Interviewer: Which surface does this antibody Fv cover on its target, a Streptomyces acyl carrier protein?

Target: MNQLTYTDLKALILACRSDLEELFESGDLSDTTFDEIDFDSLSRTELAEKINDSSGKEIPDDIVFEAATPRVLLEKVNAYLTGT

Starting Fv: VH: DVQLQESGPSLVKPSQTLSLTCSVTGDSIAVGYWSWIRKFPGNRLEYMGYVFIPDDINYNPSLKSRISITRDTSKNQYYLDLNSVTTEDTATYYCANSFRGYWGQGTLVTVSA VL: DIVLTQSPATLSVTPGNSVSLSCRASQSISYFLHWYQQKSHESPRLLIKYVFIQVSGIPSRFSGSGSGTDFTLSINSVETEDFGMYFCQQTGDESYTFGGGTKLEIK

Structure prediction before any mutation:
Amino acid sequence: MNQLTYTDLKALILACRSDLEELFESGDLSDTTFDEIDFDSLSRTELAEKINDSSGKEIPDDIVFEAATPRVLLEKVNAYLTGT
Amino acid sequence: DVQLQESGPSLVKPSQTLSLTCSVTGDSIAVGYWSWIRKFPGNRLEYMGYVFIPDDINYNPSLKSRISITRDTSKNQYYLDLNSVTTEDTATYYCANSFRGYWGQGTLVTVSA
Amino acid sequence: DIVLTQSPATLSVTPGNSVSLSCRASQSISYFLHWYQQKSHESPRLLIKYVFIQVSGIPSRFSGSGSGTDFTLSINSVETEDFGMYFCQQTGDESYTFGGGTKLEIK
Repeated sequence: MNQLTYTDLKALILACRSDLEELFESGDLSDTTFDEIDFDSLSRTELAEKINDSSGKEIPDDIVFEAATPRVLLEKVNAYLTGT
Repeated sequence: DVQLQESGPSLVKPSQTLSLTCSVTGDSIAVGYWSWIRKFPGNRLEYMGYVFIPDDINYNPSLKSRISITRDTSKNQYYLDLNSVTTEDTATYYCANSFRGYWGQGTLVTVSA
Repeated sequence: DIVLTQSPATLSVTPGNSVSLSCRASQSISYFLHWYQQKSHESPRLLIKYVFIQVSGIPSRFSGSGSGTDFTLSINSVETEDFGMYFCQQTGDESYTFGGGTKLEIK
């Protein structure tokens, strides 16, 4: 089972929102909400597609949308990828 | 095809615990928003809670003191326990993973002396 | 808890006409607003999730709009099978509150 790392997830987020690069370089955003960085539903949809492409699985999009922070997103995606 | 089926008593006495089972076929309950929702007389819906994995549970704050949602992945079942019921808990109870479009048929539970 | 107020409570429409159903949240819920249909003796059916995302298999005449506190479900050219109850639900906080519903009925 392939799990995502925080570095993997950061790269996928920046692929959706390259404008956030300086913010991610300036600090740890693991507990910053996606709302706080203006991640709209289009960006969330794009991120869900990129996570699917990277993991090779079709992850239910509610796992991506209902995760408030990168930390929660990584935890729930990895829980799904390990199948338990 | 994914199917959800509620089972349990149709009549419960006040002060007892209401216990329901959701049996799931066609998908695994190991990870996901596996929830209970109830519909009162008069068409009012109330979200009760979900279990995502054992350590990731959400309960409606209005029910938090008396609700428990648990699961058994080996049976592909998850459960509702609602303690200290009153007649105001009379409702049709649904198990659901609503974002994936999965709903049970619903089971009417009447709380009456 | 975040309260969702749906209006009108009942909406009478002649098939073929278009309608809009309102859901207003007591505080901002961003785009965490979902729309359900429930016909008599059936389980709820998810129509639109996250304001805009149409669920697979739902007719294109259903669409959603809004953000923050004000949300609308639009049904373009209502068909006879569309009559029933419509509920909004928010997932912006842990209560996952439903609105009180709008009944769509034939005029």

Designer: A largely helical, acidic face around Asp61, Asp62, Phe65 and Glu66, with Arg44 and Lys76 adding positive charge. Binder residues carry VH or VL, all others are the target's, and numbering is sequential along each chain. Every structure and outcome here is computed, not measured.

Interviewer: Should I prioritize VH Asp56 to Glu, VH Phe99 to Arg and VL Tyr31 to Arg? The originals touch Lys76, Asp62 and the Arg44–Phe65 patch, respectively.

Designer: No, predicted binding falls sharply. No reliable pose emerges to explain why.

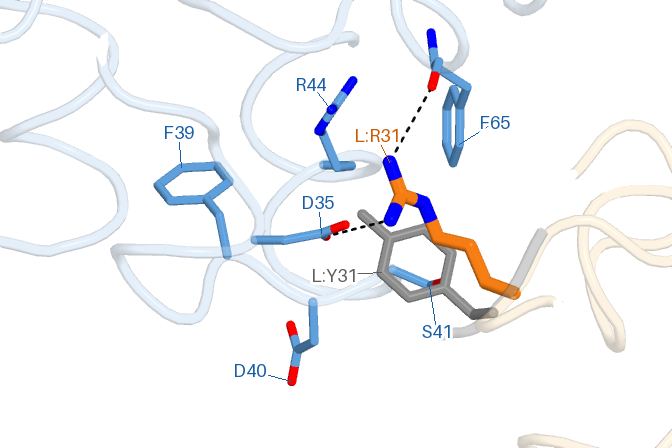
VL Tyr31 to Arg near Arg44 and Phe65, with the old side chain gray, the new orange and target residues blue. Here and below, any dashes link polar atoms that lie close in one sampled model; a bond that most other predictions lack is treated as absent in the text.

Interviewer: VL Thr91 hydrogen-bonds to Glu66. Does VL Thr91 to Ser make association less stable?

Designer: No, modelled association becomes far more stable, making this the reference, the best design so far, on which variants are built and judged. Serine keeps the bond, and VH Arg100 gains a salt bridge to Asp62. Losing a methyl may let the interface settle closer.

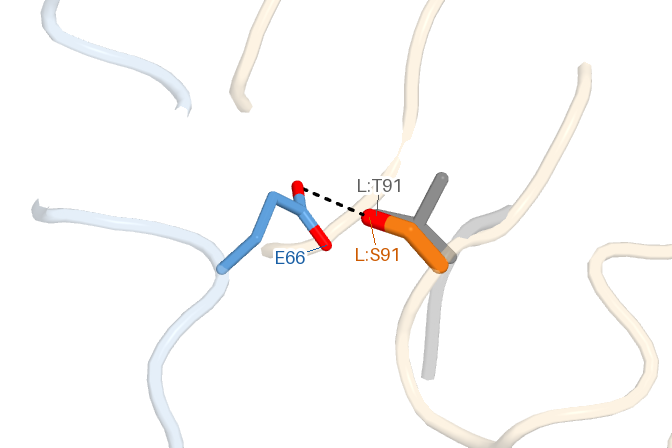
VL Thr91 to Ser beside Glu66.

Interviewer: Does VL Tyr31 to Phe strengthen the hold? Tyrosine lies against Asp40, Ser41, Arg44 and Phe65, hydrogen-bonding to Arg44 and Phe39's backbone.

Designer: No, predicted binding stays roughly level, so the reference stands. Phenylalanine loses the hydrogen bonds but keeps most packing, suggesting the hydroxyl is dispensable.

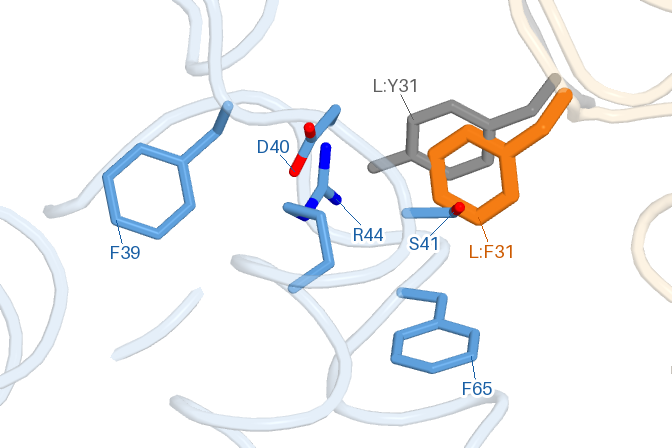
VL Tyr31 to Phe near Phe39, Arg44 and Phe65.

Interviewer: Should I prioritize that replacement together with VH Ile53 to Thr and VL Phe32 to Lys? The isoleucine lacks steady contact; VL Phe32 grazes Asp35, Arg44, Phe65 and Glu66.

Designer: Yes, predicted binding rises, and all three enter the reference. The threonine brushes Ala79 and Thr84. The lysine, despite nearby Arg44, rests against Glu66 and hydrogen-bonds to its backbone. That plausibly suits this acidic face, though its contribution isn't isolated.

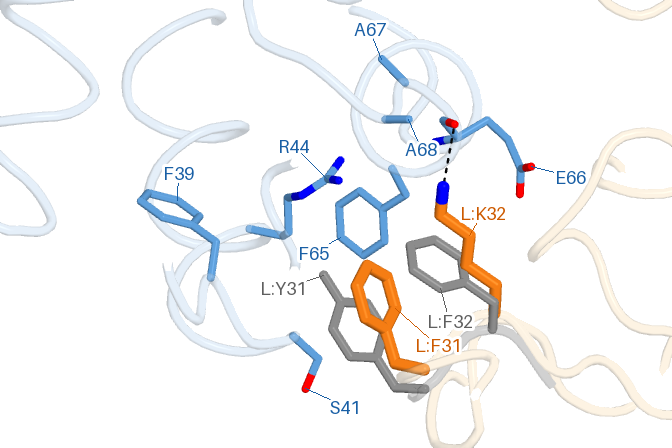
VL Tyr31 to Phe and VL Phe32 to Lys near Arg44, Phe65 and Glu66.

Interviewer: VH Tyr50 hydrogen-bonds to Lys76. Does VH Tyr50 to Trp destabilize the complex?

Designer: No, computed stability is about the same, and tyrosine stays. Tryptophan only grazes Lys76, so that bond probably matters little.

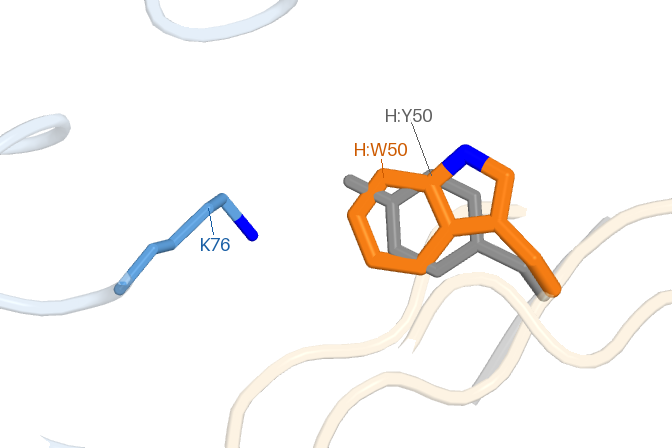
VH Tyr50 to Trp beside Lys76.

Interviewer: Does VL Tyr50 to Asn strengthen binding? This tyrosine covers Asp62, Phe65 and Glu66, hydrogen-bonding to Glu66.

Designer: No, predicted binding gets much weaker. Asparagine touches only Phe65, and VL Lys32 loses Glu66. The ring likely supports neighboring contacts as well as its own.

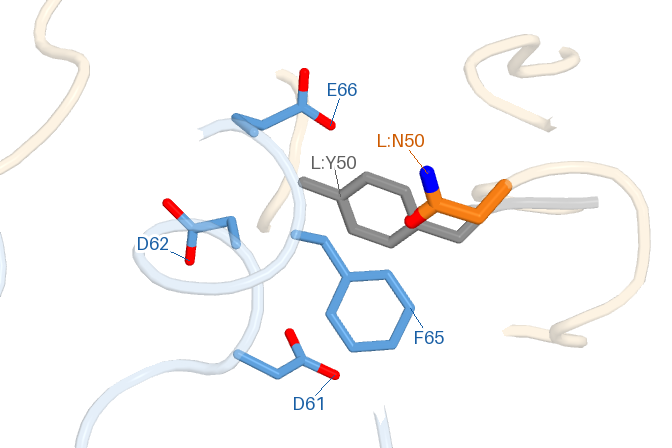
VL Tyr50 to Asn near Asp62, Phe65 and Glu66.

Interviewer: Should I prioritize VH Arg100 to Gln, VL Ile53 to Lys and VL Val55 to Leu? The arginine touches Pro60 and pairs with Asp62, the isoleucine meets Phe65, and the valine lacks steady contact.

Designer: Yes, predicted binding rises, and this becomes the reference. Glutamine hydrogen-bonds to Asp62, leucine has no steady partner, and lysine keeps Phe65 while forming a salt bridge with Asp61. That pairing may help, but the replacements aren't separated.

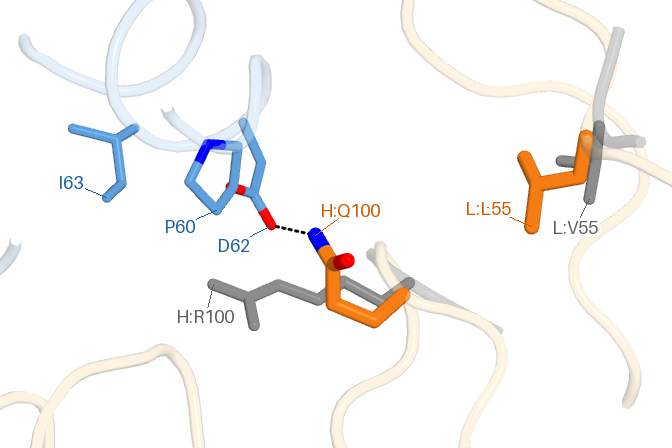
VH Arg100 to Gln and VL Val55 to Leu, with Pro60, Asp62 and Ile63.

Interviewer: Do VH Asp56 to Leu, VL Ser30 to Asn and VL Tyr50 to Met destabilize association? The aspartate pairs with Lys76, the serine grazes Asp35, and the tyrosine covers Asp62, Phe65 and Glu66.

Designer: Yes, modelled association is far less stable, with no dependable pose. Losing a salt bridge and a ring together may be responsible.

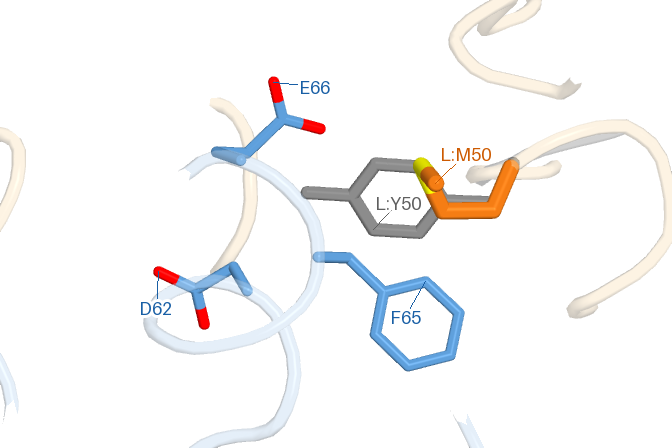
VL Tyr50 to Met near Asp62, Phe65 and Glu66.

Interviewer: Do VH Phe99 to Arg, VL Lys32 to Phe and VL Lys53 to Asn tighten the hold? Currently the phenylalanine meets Asp62 and Glu66, while the lysines engage Glu66 and Asp61, respectively.

Designer: No, predicted binding weakens. Arginine forms a salt bridge with Glu66, but both new VL residues merely skim the target. The lost lysine contacts probably outweigh the gain.

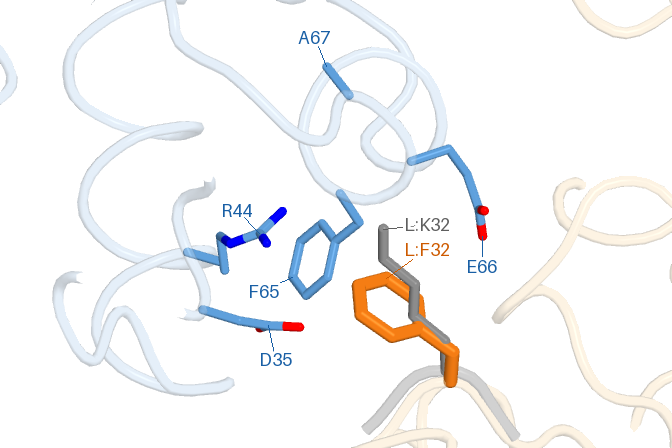
VL Lys32 to Phe near Arg44, Phe65 and Glu66.

Interviewer: Should I prioritize VH Val31 to Ser, VH Gln100 to Arg and VL Lys32 to Asp? The valine sits against Ala79, Tyr80 and Gly83, the glutamine bonds to Asp62, and the lysine to Glu66.

Designer: No, expected binding falls steeply. Arginine regains its Asp62 salt bridge, but serine keeps only Tyr80, and aspartate lies near Asp35 and Glu66, which likely repel it.

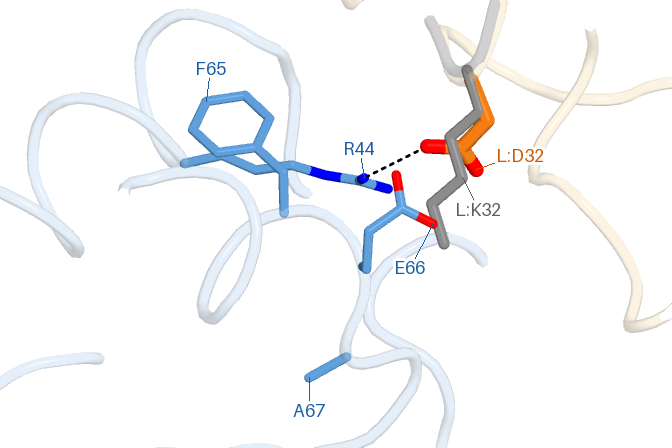
VL Lys32 to Asp near Arg44 and Glu66.

Interviewer: Is association less stable with VH Phe52 to Leu, VL Phe31 to Asn and VL Ser91 to His? The first ring touches Ile63 and Lys76, the second the Arg44–Phe65 patch, and the serine bonds to Glu66.

Designer: Yes, far less in the predictions, without a trustworthy pose. Lost aromatic packing or crowding by histidine could contribute.

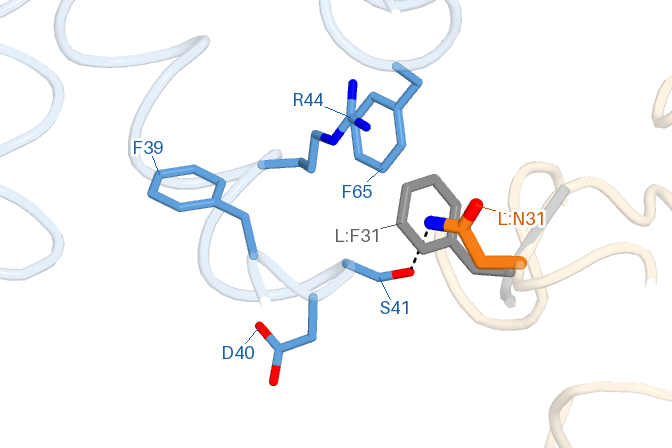
VL Phe31 to Asn near Ser41, Arg44 and Phe65.

Interviewer: Does VL Tyr50 to Pro, replacing the ring over Asp62, Phe65 and Glu66, strengthen binding?

Designer: No, computed binding weakens. Proline only brushes Phe65 and Glu66, and VL Lys32 again loses Glu66. New packing by VL Val51 apparently cannot compensate.

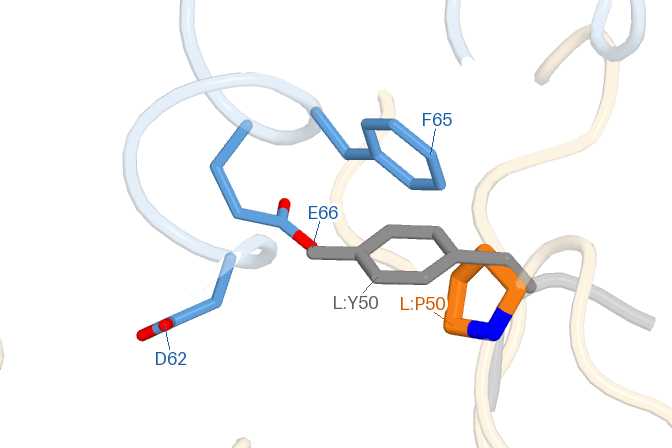
VL Tyr50 to Pro near Asp62, Phe65 and Glu66.

Interviewer: Should I prioritize VH Asp56 to Tyr, VL Ser91 to Glu and VL Tyr96 to Trp? The aspartate pairs with Lys76; both VL residues hydrogen-bond to Glu66.

Designer: No, predicted binding drops greatly, leaving the pose uncertain. Tyrosine cannot form the salt bridge, and glutamate may repel Glu66.

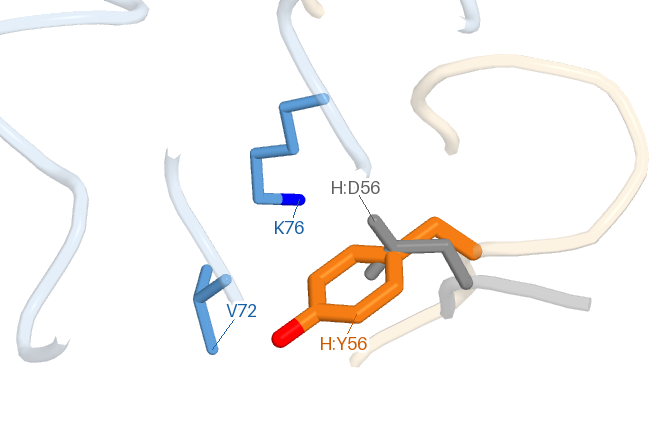
VH Asp56 to Tyr, laid onto the reference pose, near Val72 and Lys76.

Interviewer: Do VH Val31 to Ile, VH Asp56 to Asn and VL Phe31 to Leu destabilize the complex? The originals contact the Tyr80 region, Lys76 and the Arg44–Phe65 patch, respectively.

Designer: Yes, modelled stability is much lower. Isoleucine adds Thr84, but asparagine only grazes Lys76 and leucine retains just Ser41. Those losses probably dominate.

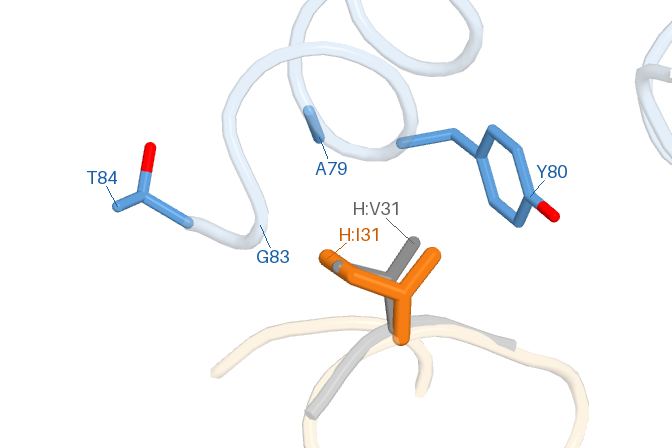
VH Val31 to Ile near Ala79, Tyr80, Gly83 and Thr84.

Interviewer: VL Lys53 engages Asp61 and Phe65. Does VL Lys53 to Arg strengthen the hold?

Designer: No, predicted binding stays roughly where it is, and lysine remains. Arginine keeps those contacts and adds a hydrogen bond to Thr45, so either long, positive side chain seems adequate.

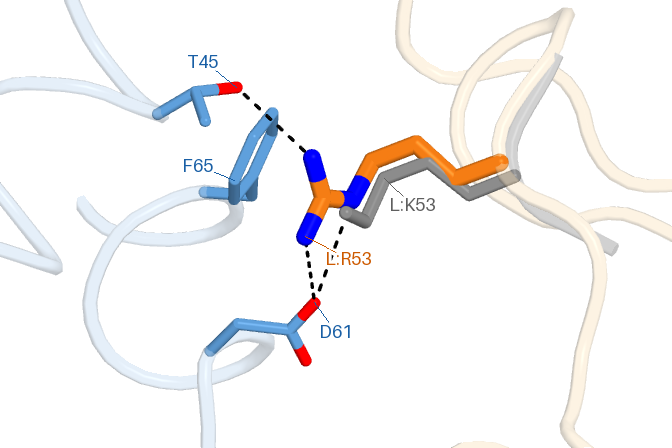
VL Lys53 to Arg near Thr45, Asp61 and Phe65.

Interviewer: Should I prioritize VL Tyr50 to Trp, enlarging the ring against Asp62, Phe65 and Glu66?

Designer: There's no particular reason; expected binding is about unchanged, and the reference stands. Tryptophan covers the same residues and hydrogen-bonds to Asp62, suggesting a broad aromatic face is what counts.

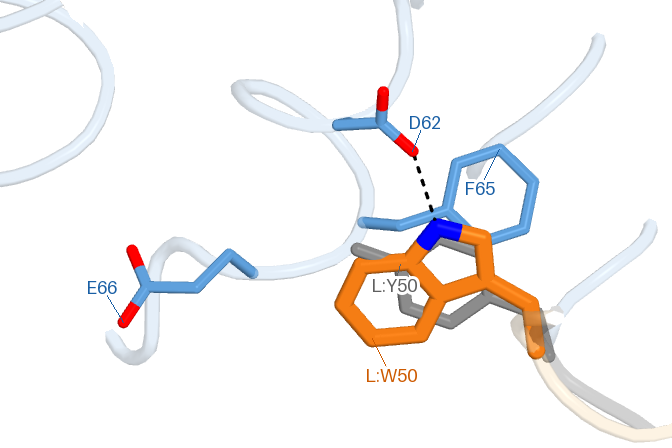
VL Tyr50 to Trp near Asp62, Phe65 and Glu66.

Interviewer: Do VH Val31 to Leu, VL Lys49 to Tyr and VL Tyr50 to Glu destabilize association? The valine meets the Tyr80 region, the framework lysine pairs with Asp61, and the tyrosine covers Asp62, Phe65 and Glu66.

Designer: Yes, computed stability plunges, and no convincing pose appears. Removing positive charge while adding negative probably suits this acidic surface poorly.

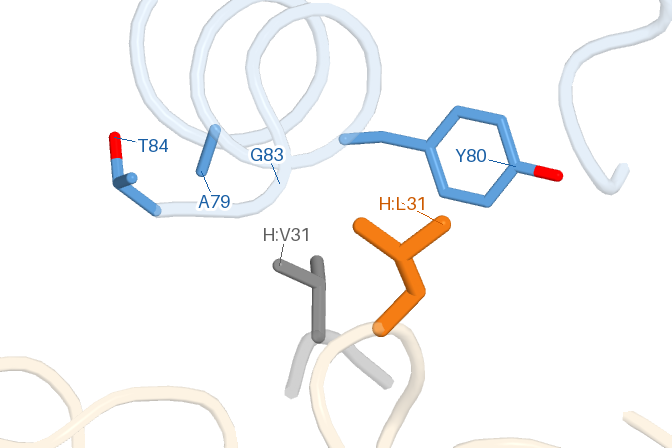
VH Val31 to Leu, laid onto the reference pose, near Ala79 and Tyr80.

Interviewer: Do VH Thr53 to Ser, VL Phe31 to Tyr and VL Lys32 to Arg strengthen binding? The threonine brushes Ala79 and Thr84, the phenylalanine covers the Arg44–Phe65 patch, and the lysine holds Glu66.

Designer: No, predicted binding weakens. Serine lacks steady contact, and tyrosine hydrogen-bonds to Arg44 and Phe65's backbone. Arginine trades Glu66 for a salt bridge with Asp35, possibly a poor exchange, though nothing isolates it.

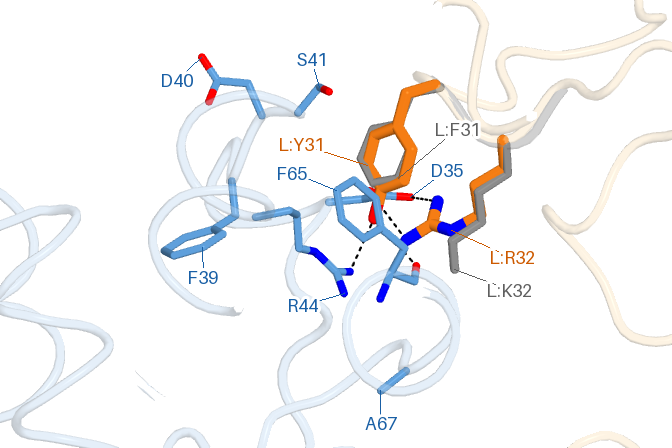
VL Phe31 to Tyr and VL Lys32 to Arg near Asp35, Arg44 and Phe65.

Interviewer: Which design comes out best?

Designer: The one carrying VH Thr53 and VH Gln100 with VL Phe31, VL Lys32, VL Lys53, VL Leu55 and VL Ser91. Its interface is confidently modelled, and its predicted binding is far better than the starting design's.

Its sequence: VH: DVQLQESGPSLVKPSQTLSLTCSVTGDSIAVGYWSWIRKFPGNRLEYMGYVFTPDDINYNPSLKSRISITRDTSKNQYYLDLNSVTTEDTATYYCANSFQGYWGQGTLVTVSA VL: DIVLTQSPATLSVTPGNSVSLSCRASQSISFKLHWYQQKSHESPRLLIKYVFKQLSGIPSRFSGSGSGTDFTLSINSVETEDFGMYFCQQSGDESYTFGGGTKLEIK

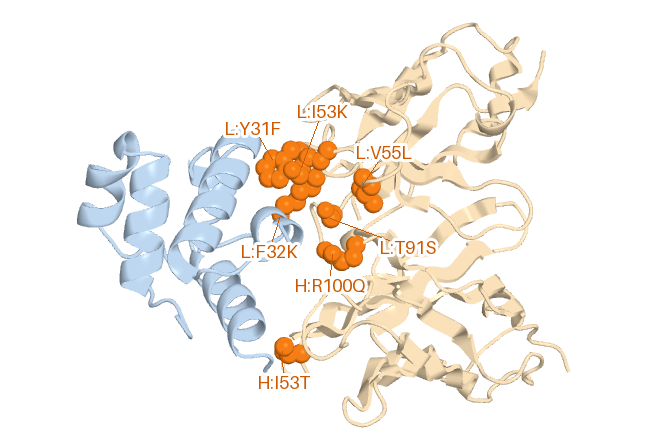
The final complex, target pale blue and binder pale orange, with side chains differing from the start as orange spheres.

Interviewer: What does this target want from a binder?

Designer: The predictions favor aromatic rings around Phe65: Tyr or Trp at VL position 50, and Phe or Tyr at VL position 31. They favor positive charges and hydrogen-bond donors along the acidic stretch: VL Lys49 and Lys or Arg at VL position 53 for Asp61, VH Gln100 for Asp62, and VL Lys32, VL Tyr96 and the small VL Ser91 for Glu66. VH Asp56 complements Lys76, while VH Val31, VH Tyr33, VH Phe52 and VH Phe99 supply packing.

They argue most directly against losing the aromatic ring at VL position 50. Acids near Glu66, nonaromatic residues at VL position 31 and replacing VH Asp56 also look best avoided, though that evidence comes only from combined replacements.